Target, a sensory transduction regulator from Bilophila: MDFIKVYERIRERGMEAEWGTLNNGLPQISVRVLGITFFVVPDHFPGYEKAESDFICLRTFMPMETVNVRHKAFLDAAFNKIASNIRMVKIYSVENDGILYAFFEVQVLSTPEDFAQRLSPYANECVRAIREVAAFVNSHPSLAES

Starting binder, a nanobody (VHH): QWQLVESGGGLVQAGGSLRLSCTASGFTVSEYANGWYRQTAGNEREWVAFIYPYDITFYADSVKGRFTISRDNAKNTVYLQMNSLKPEDTAVYYCATIRLKGRSSEKYWGQGTPVTVSS

Backbone model:
Amino acid sequence: MDFIKVYERIRERGMEAEWGTLNNGLPQISVRVLGITFFVVPDHFPGYEKAESDFICLRTFMPMETVNVRHKAFLDAAFNKIASNIRMVKIYSVENDGILYAFFEVQVLSTPEDFAQRLSPYANECVRAIREVAAFVNSHPSLAES
Amino acid sequence: QWQLVESGGGLVQAGGSLRLSCTASGFTVSEYANGWYRQTAGNEREWVAFIYPYDITFYADSVKGRFTISRDNAKNTVYLQMNSLKPEDTAVYYCATIRLKGRSSEKYWGQGTPVTVSS
């Protein structure tokens, strides 16, 4: 996948995008869509990092400052239920330095042109998932308890 | 380059109200998660309220129903409206913006604005 072409097609469609790199030197394009920063990255699954691939990952995440890390397993169970009712979006939590992060990912087989054309619909599904996660957390104030 | 400036703190009687302001420069507040923390002497900072894109808001249980977080995108400012204040709300209040970086985040802090609630 030629991420320079992905970047060019995104910008040609009038979206605010910045070129960047991950710590391992792979490309990371940041894009502002629907008032949220998304990251466009190559396939990062084992066995795919260096291979030619038509897969593109659209990712965002939300720091879960309002959730104590002791509740990770309960939050993960809720994420699984939410994701089962949302199209296309993987939802999972990652703990890093005592903070939980909710990750929202769409991975698609695409050309640079098709991806840029469909980026907003993909982002919309992520926003739907974000809203469901926020509604869950807001209805469960015990998640903040240590 | 990123700066956050808090204002609006002060001395208020119990039962009173204050509005804290946090004005950002170098970035657009509506694109990030923004929050308020507070700290009393000898304790760690605790979160109070957050606002995410699309005005998704969260509150600590101790302030729910009394405090309201909001933002004014034209002024690039986040607000904390504090009503029905109690002596227990006495603290230094800090504004924070959460910047996404790879698979983690960084917090950018203001300098703090002291709030004292007297009985």

The target site spanned strands bearing hydrophobic residues (I36, F39, F61, F103) and charged ones (R59, E105), the M64 to T66 loop, and a helical surface around I130 and A134. Numbering is sequential along each chain rather than by an antibody scheme, and all mutations were in the binder. Every structure and binding change here was computed, not measured.

## Step 1: Y52L

The starting design, the first reference, could not be placed reliably on the target, so Y52 in CDR2 had no assignable partners. In the Y52L variant, predicted recognition of the target was poorer. The pose remained uncertain, leaving no contacts to explain the cost of losing the ring.

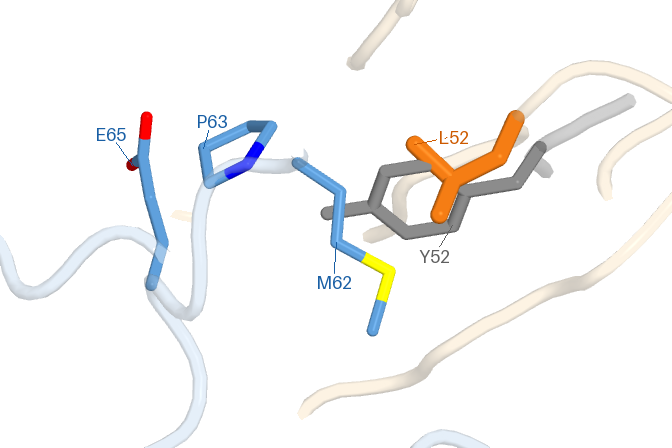
Y52L, with the old side chain in gray, the new one in orange, and target M62, P63 and E65 in blue. Throughout, dashed lines are the polar contacts of just the one model drawn; the discussion ignores those that don't recur across predictions.

## Step 2: G102Y

This mutation put an aromatic ring on CDR3's G102, whose contacts were unknown. Scoring G102Y suggested essentially unchanged binding. No dependable pose emerged, and the reference stayed.

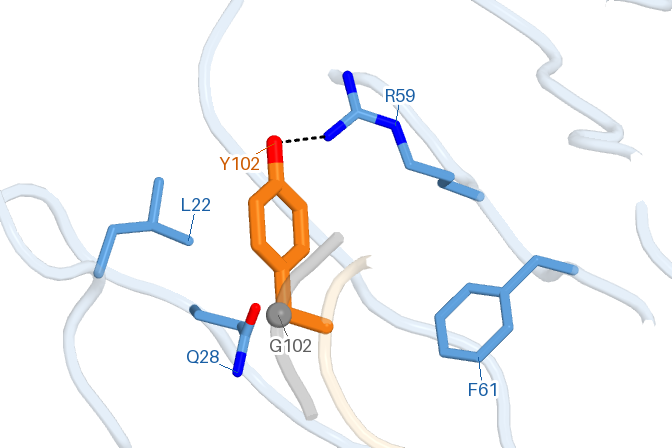
G102Y with target L22, Q28, R59 and F61.

## Step 3: L100H

L100 in CDR3, also unplaced, became a more polar histidine. With L100H introduced, predicted affinity fell. The model gave no clear interface to account for it, and leucine was kept.

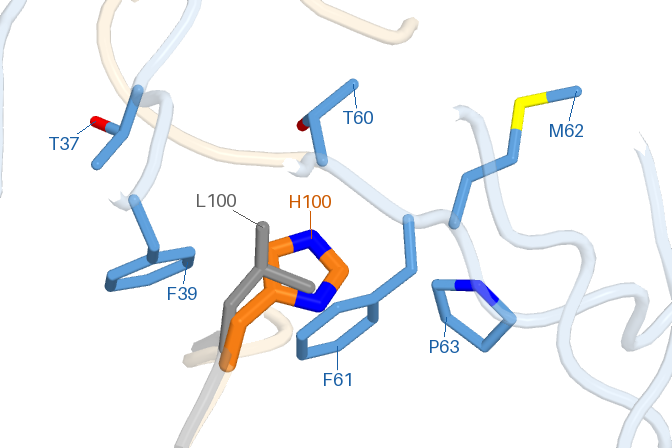
L100H with target T37, F39 and T60 to P63.

## Step 4: G102W

The unplaced G102 next became tryptophan. In this variant, modelled recognition was about the same. W102 did rest against target L22 and R59, but those contacts brought no evident benefit, and glycine stayed.

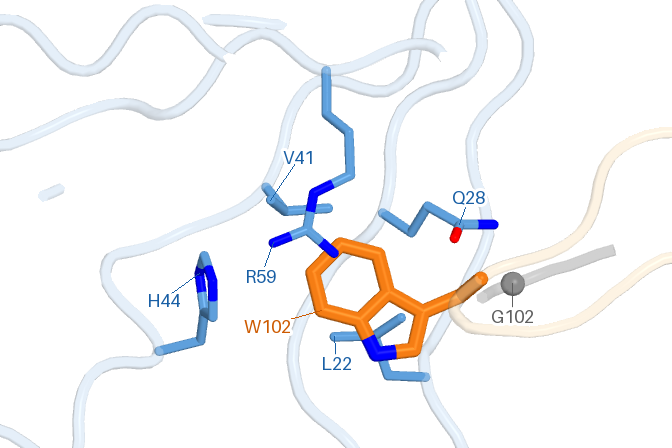
G102W with target L22, Q28, V41, H44 and R59.

## Step 5: S30T

S30 in CDR1, with no established partners, gained a methyl group. Scoring S30T suggested no real change in binding. The binder's placement was still unresolved, and the mutation was dropped.

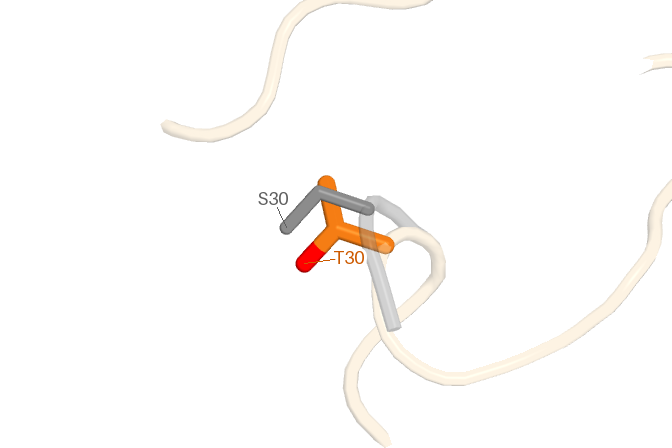
S30T, with no target residue near enough to draw.

## Step 6: F58K+I98L+R103Y

These mutations changed F58 in CDR2 and I98 and R103 in CDR3, none with defined contacts. With the three introduced, computed affinity fell. Without a trustworthy pose, the loss could not be traced to any one of them.

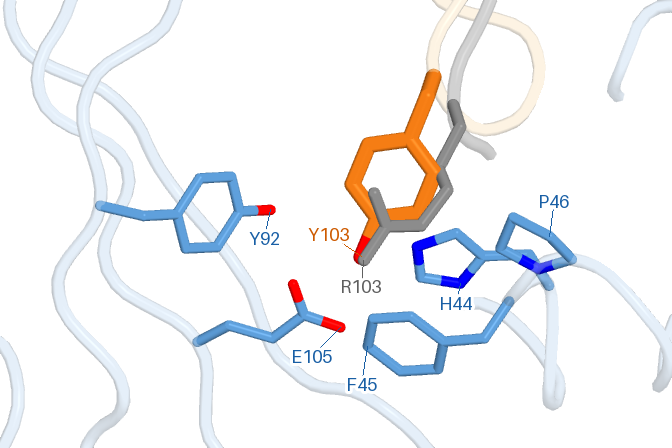
R103Y with target H44, F45, Y92 and E105, the old binder overlaid on the new pose.

## Step 7: T57L+F58R+R103E

Again from the unplaced start, CDR2 gained a leucine and an arginine while CDR3's R103 reversed charge. In this variant, predicted recognition was poorer. No reliable contacts appeared. Steps 6 and 7 both replaced binder F58 with a positive charge, a possible common cause that neither isolated.

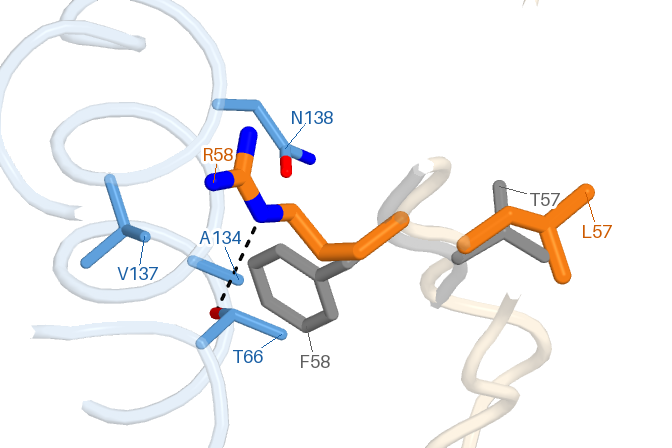
F58R and T57L with target T66, A134, V137 and N138.

## Step 8: E31V+L100Q+K101Q

E31 in CDR1 and K101 in CDR3 lost their charges, and the neighboring L100 became polar. None had known partners. Scoring the combination suggested far better binding, and it became the reference.

The binder now had a defined pose. Its V31 lay against target R32, G35 and I36, with a backbone-to-backbone hydrogen bond to T37. Binder Q100 contacted target F39, R59, T60, F61 and F103 and hydrogen-bonded to the F61 backbone, while binder Q101 hydrogen-bonded to target N23. Valine favors an extended backbone, which may have helped it pair with a target strand, but the credit belonged to the set.

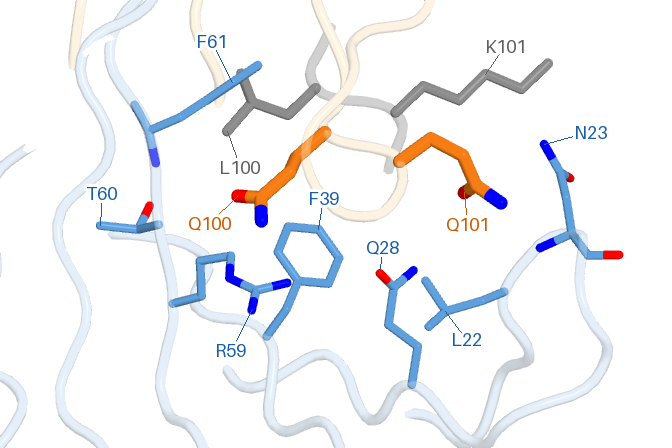
L100Q and K101Q with target N23, Q28, F39, R59 and F61.

## Step 9: Y54A+Y59F+R103E

In CDR2, Y54 had packed against target I36, V127 and R131 and hydrogen-bonded to the L34 backbone, while binder Y59 only grazed target T66. CDR3's R103 had a salt bridge to target E105 and a hydrogen bond to target Y92. With these mutations introduced, predicted affinity fell sharply.

A54 kept only target I36, F59 still grazed target T66, and E103 lost both polar links. Binder V31 also lost its backbone pairing. Removing a large ring and putting an acid near target E105 were both plausible causes.

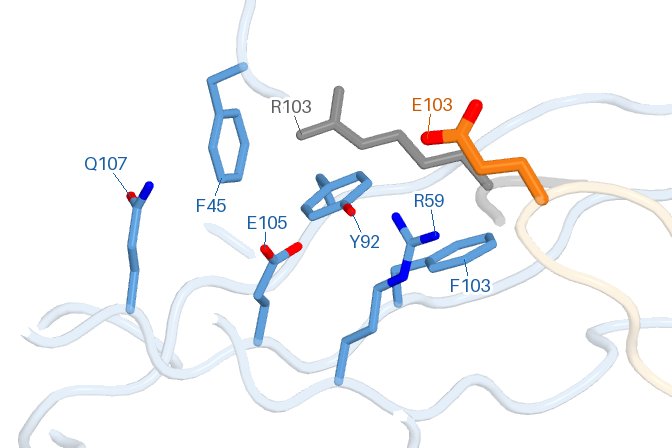
R103E with target R59, Y92, F103 and E105.

## Step 10: S105P

S105 in CDR3 had touched target F61 and Y101, hydrogen-bonding to the latter. In the S105P variant, modelled recognition was better, making it the reference.

P105 gave up that bond but sat against target F61, Y101 and F103, and its backbone bonded to target N96. Binder Q100 left target F103 but gained a backbone bond to target Q28. Proline probably suited the aromatic surface and may have stiffened the loop.

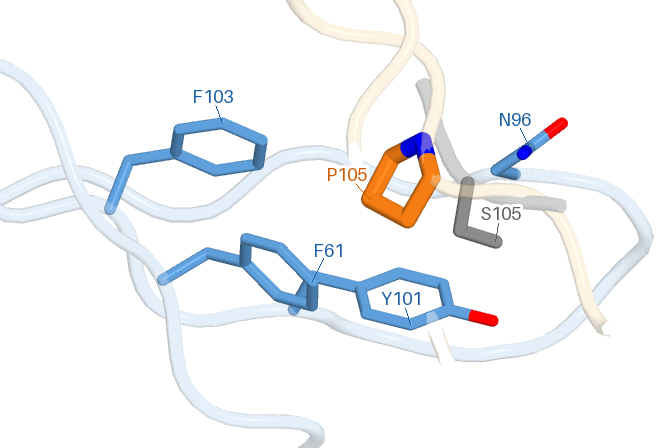
S105P with target F61, N96, Y101 and F103.

## Step 11: V31I+P53T+E106T

CDR1's V31 had engaged target R32 and G35 to T37, CDR2's P53 had touched target I36, and CDR3's E106 had scarcely reached target N23. Scoring this set suggested far poorer binding.

I31 retained only a hydrogen bond to target T37, T53 still met target I36, and T106 had no steady partner. Binder Y54 lost its hold on target L34 and I36. A bulkier residue 31 or a looser CDR2 could have disturbed this edge of the interface.

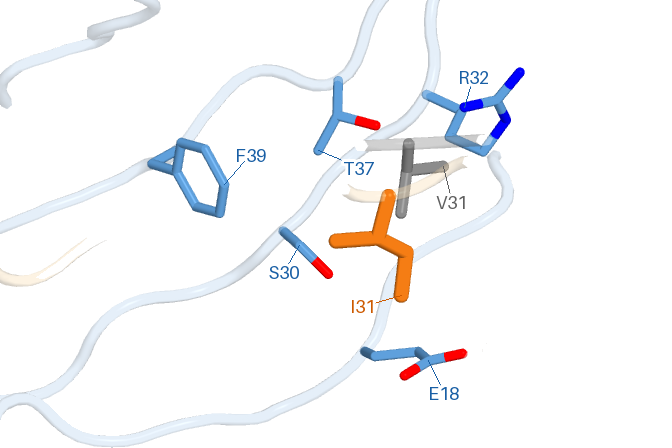
V31I with target R32, T37 and F39, the old binder overlaid on the new pose.

## Step 12: Q100V

In the reference, CDR3's Q100 lay against target F39, R59 and F61. With Q100V introduced, predicted affinity rose, and this became the reference.

V100 nestled among target F39, F61 and F103 and kept the backbone bond to target Q28. Binder G102 gained a backbone bond to target R59, though binder P105 left target F61 and binder Q101 lost some contact with target N23. A compact nonpolar side chain likely fitted these rings better than an amide. That agreed with histidine's poor showing, although valine was never compared directly with the original leucine.

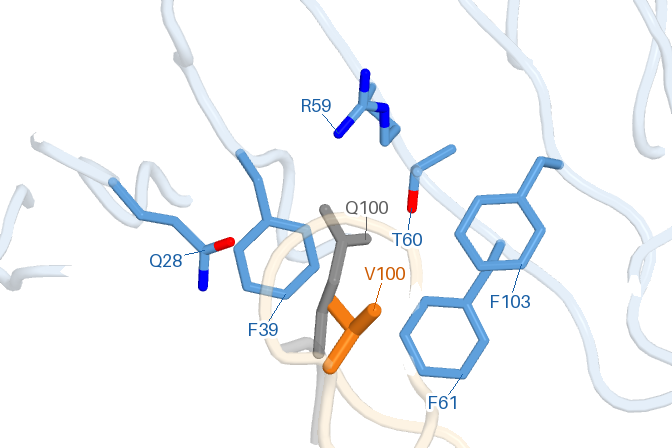
Q100V with target Q28, F39, F61 and F103.

## Step 13: R103I

CDR3's R103 had bonded to target E105 and Y92 but sat near the like charge of target R59. In the R103I variant, predicted recognition was intact. I103 packed against target R59, Y92, V94 and F103, so added hydrophobic contact and reduced repulsion may have offset the lost bonds. The reference kept arginine.

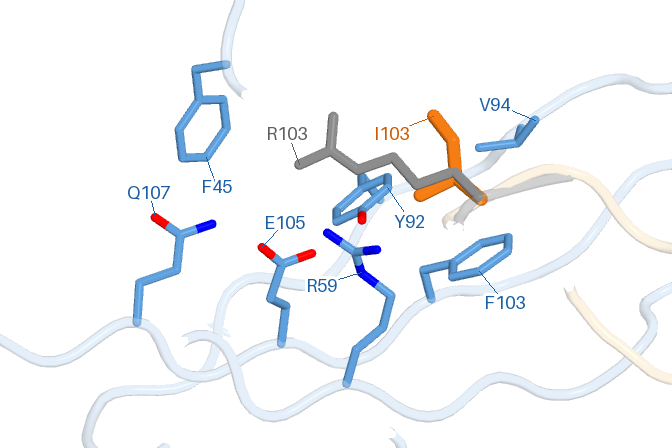
R103I with target R59, Y92, V94, F103 and E105.

## Step 14: Y32T+Y52L+K107W

CDR1's Y32 had rested on target T37. CDR2's Y52 had contacted target F61, M62 and I130, and CDR3's K107 had bonded to target E65 and Y101. Scoring the trio suggested far poorer binding.

None of the replacements held a steady contact, and the pose shifted. Losing aromatic packing and a salt bridge together probably removed support from all three loops.

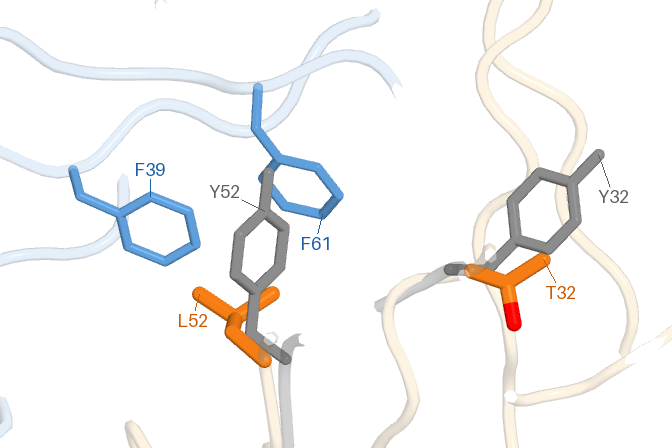
Y52L and Y32T with target F39 and F61, the old binder overlaid on the new pose.

## Step 15: Y52E

Besides its packing, binder Y52 had hydrogen-bonded to the backbone of target F61. With Y52E introduced alone, computed affinity fell steeply.

E52 touched only target M62, and binder F58 lost target M62 and M64. This largely nonpolar spot seemed to need tyrosine's ring and hydroxyl, which neither glutamate nor leucine could supply.

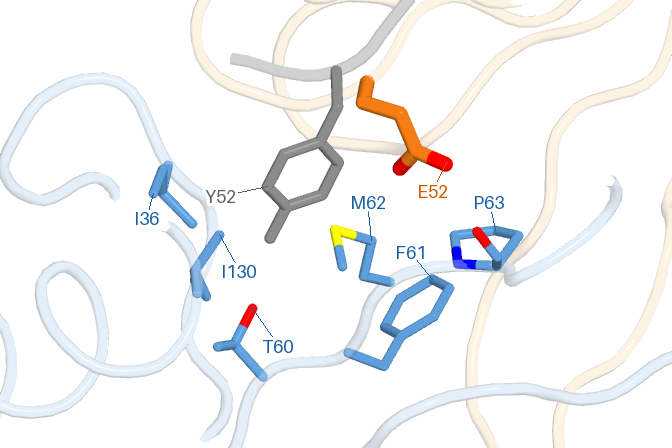
Y52E with target I36, F61, M62 and I130.

## The resulting design

The best design was E31V+L100V+K101Q+S105P, predicted to bind far better than the start: QWQLVESGGGLVQAGGSLRLSCTASGFTVSVYANGWYRQTAGNEREWVAFIYPYDITFYADSVKGRFTISRDNAKNTVYLQMNSLKPEDTAVYYCATIRVQGRSPEKYWGQGTPVTVSS

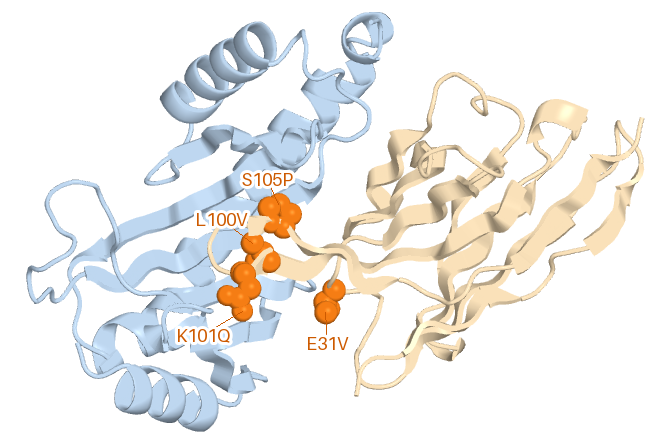
The final complex, with the target in pale blue, the binder in pale orange and the side chains differing from the start as orange spheres.

The predictions favored a binder with compact nonpolar residues, V100 and P105, against the target's aromatic strands, and tyrosine at 52 reaching target F61. Single mutations supported those choices. Combined mutations and contacts also pointed to binder V31 beside target T37, Q101 near target N23, aromatics at 54 and 58 against the helical surface, and K107 paired with target E65. Binder position 103 accepted arginine or isoleucine.

The predictions argued against replacing binder Y52, placing polar side chains at 100 and, less certainly, shrinking Y54, enlarging V31, charging position 58 or making 103 acidic.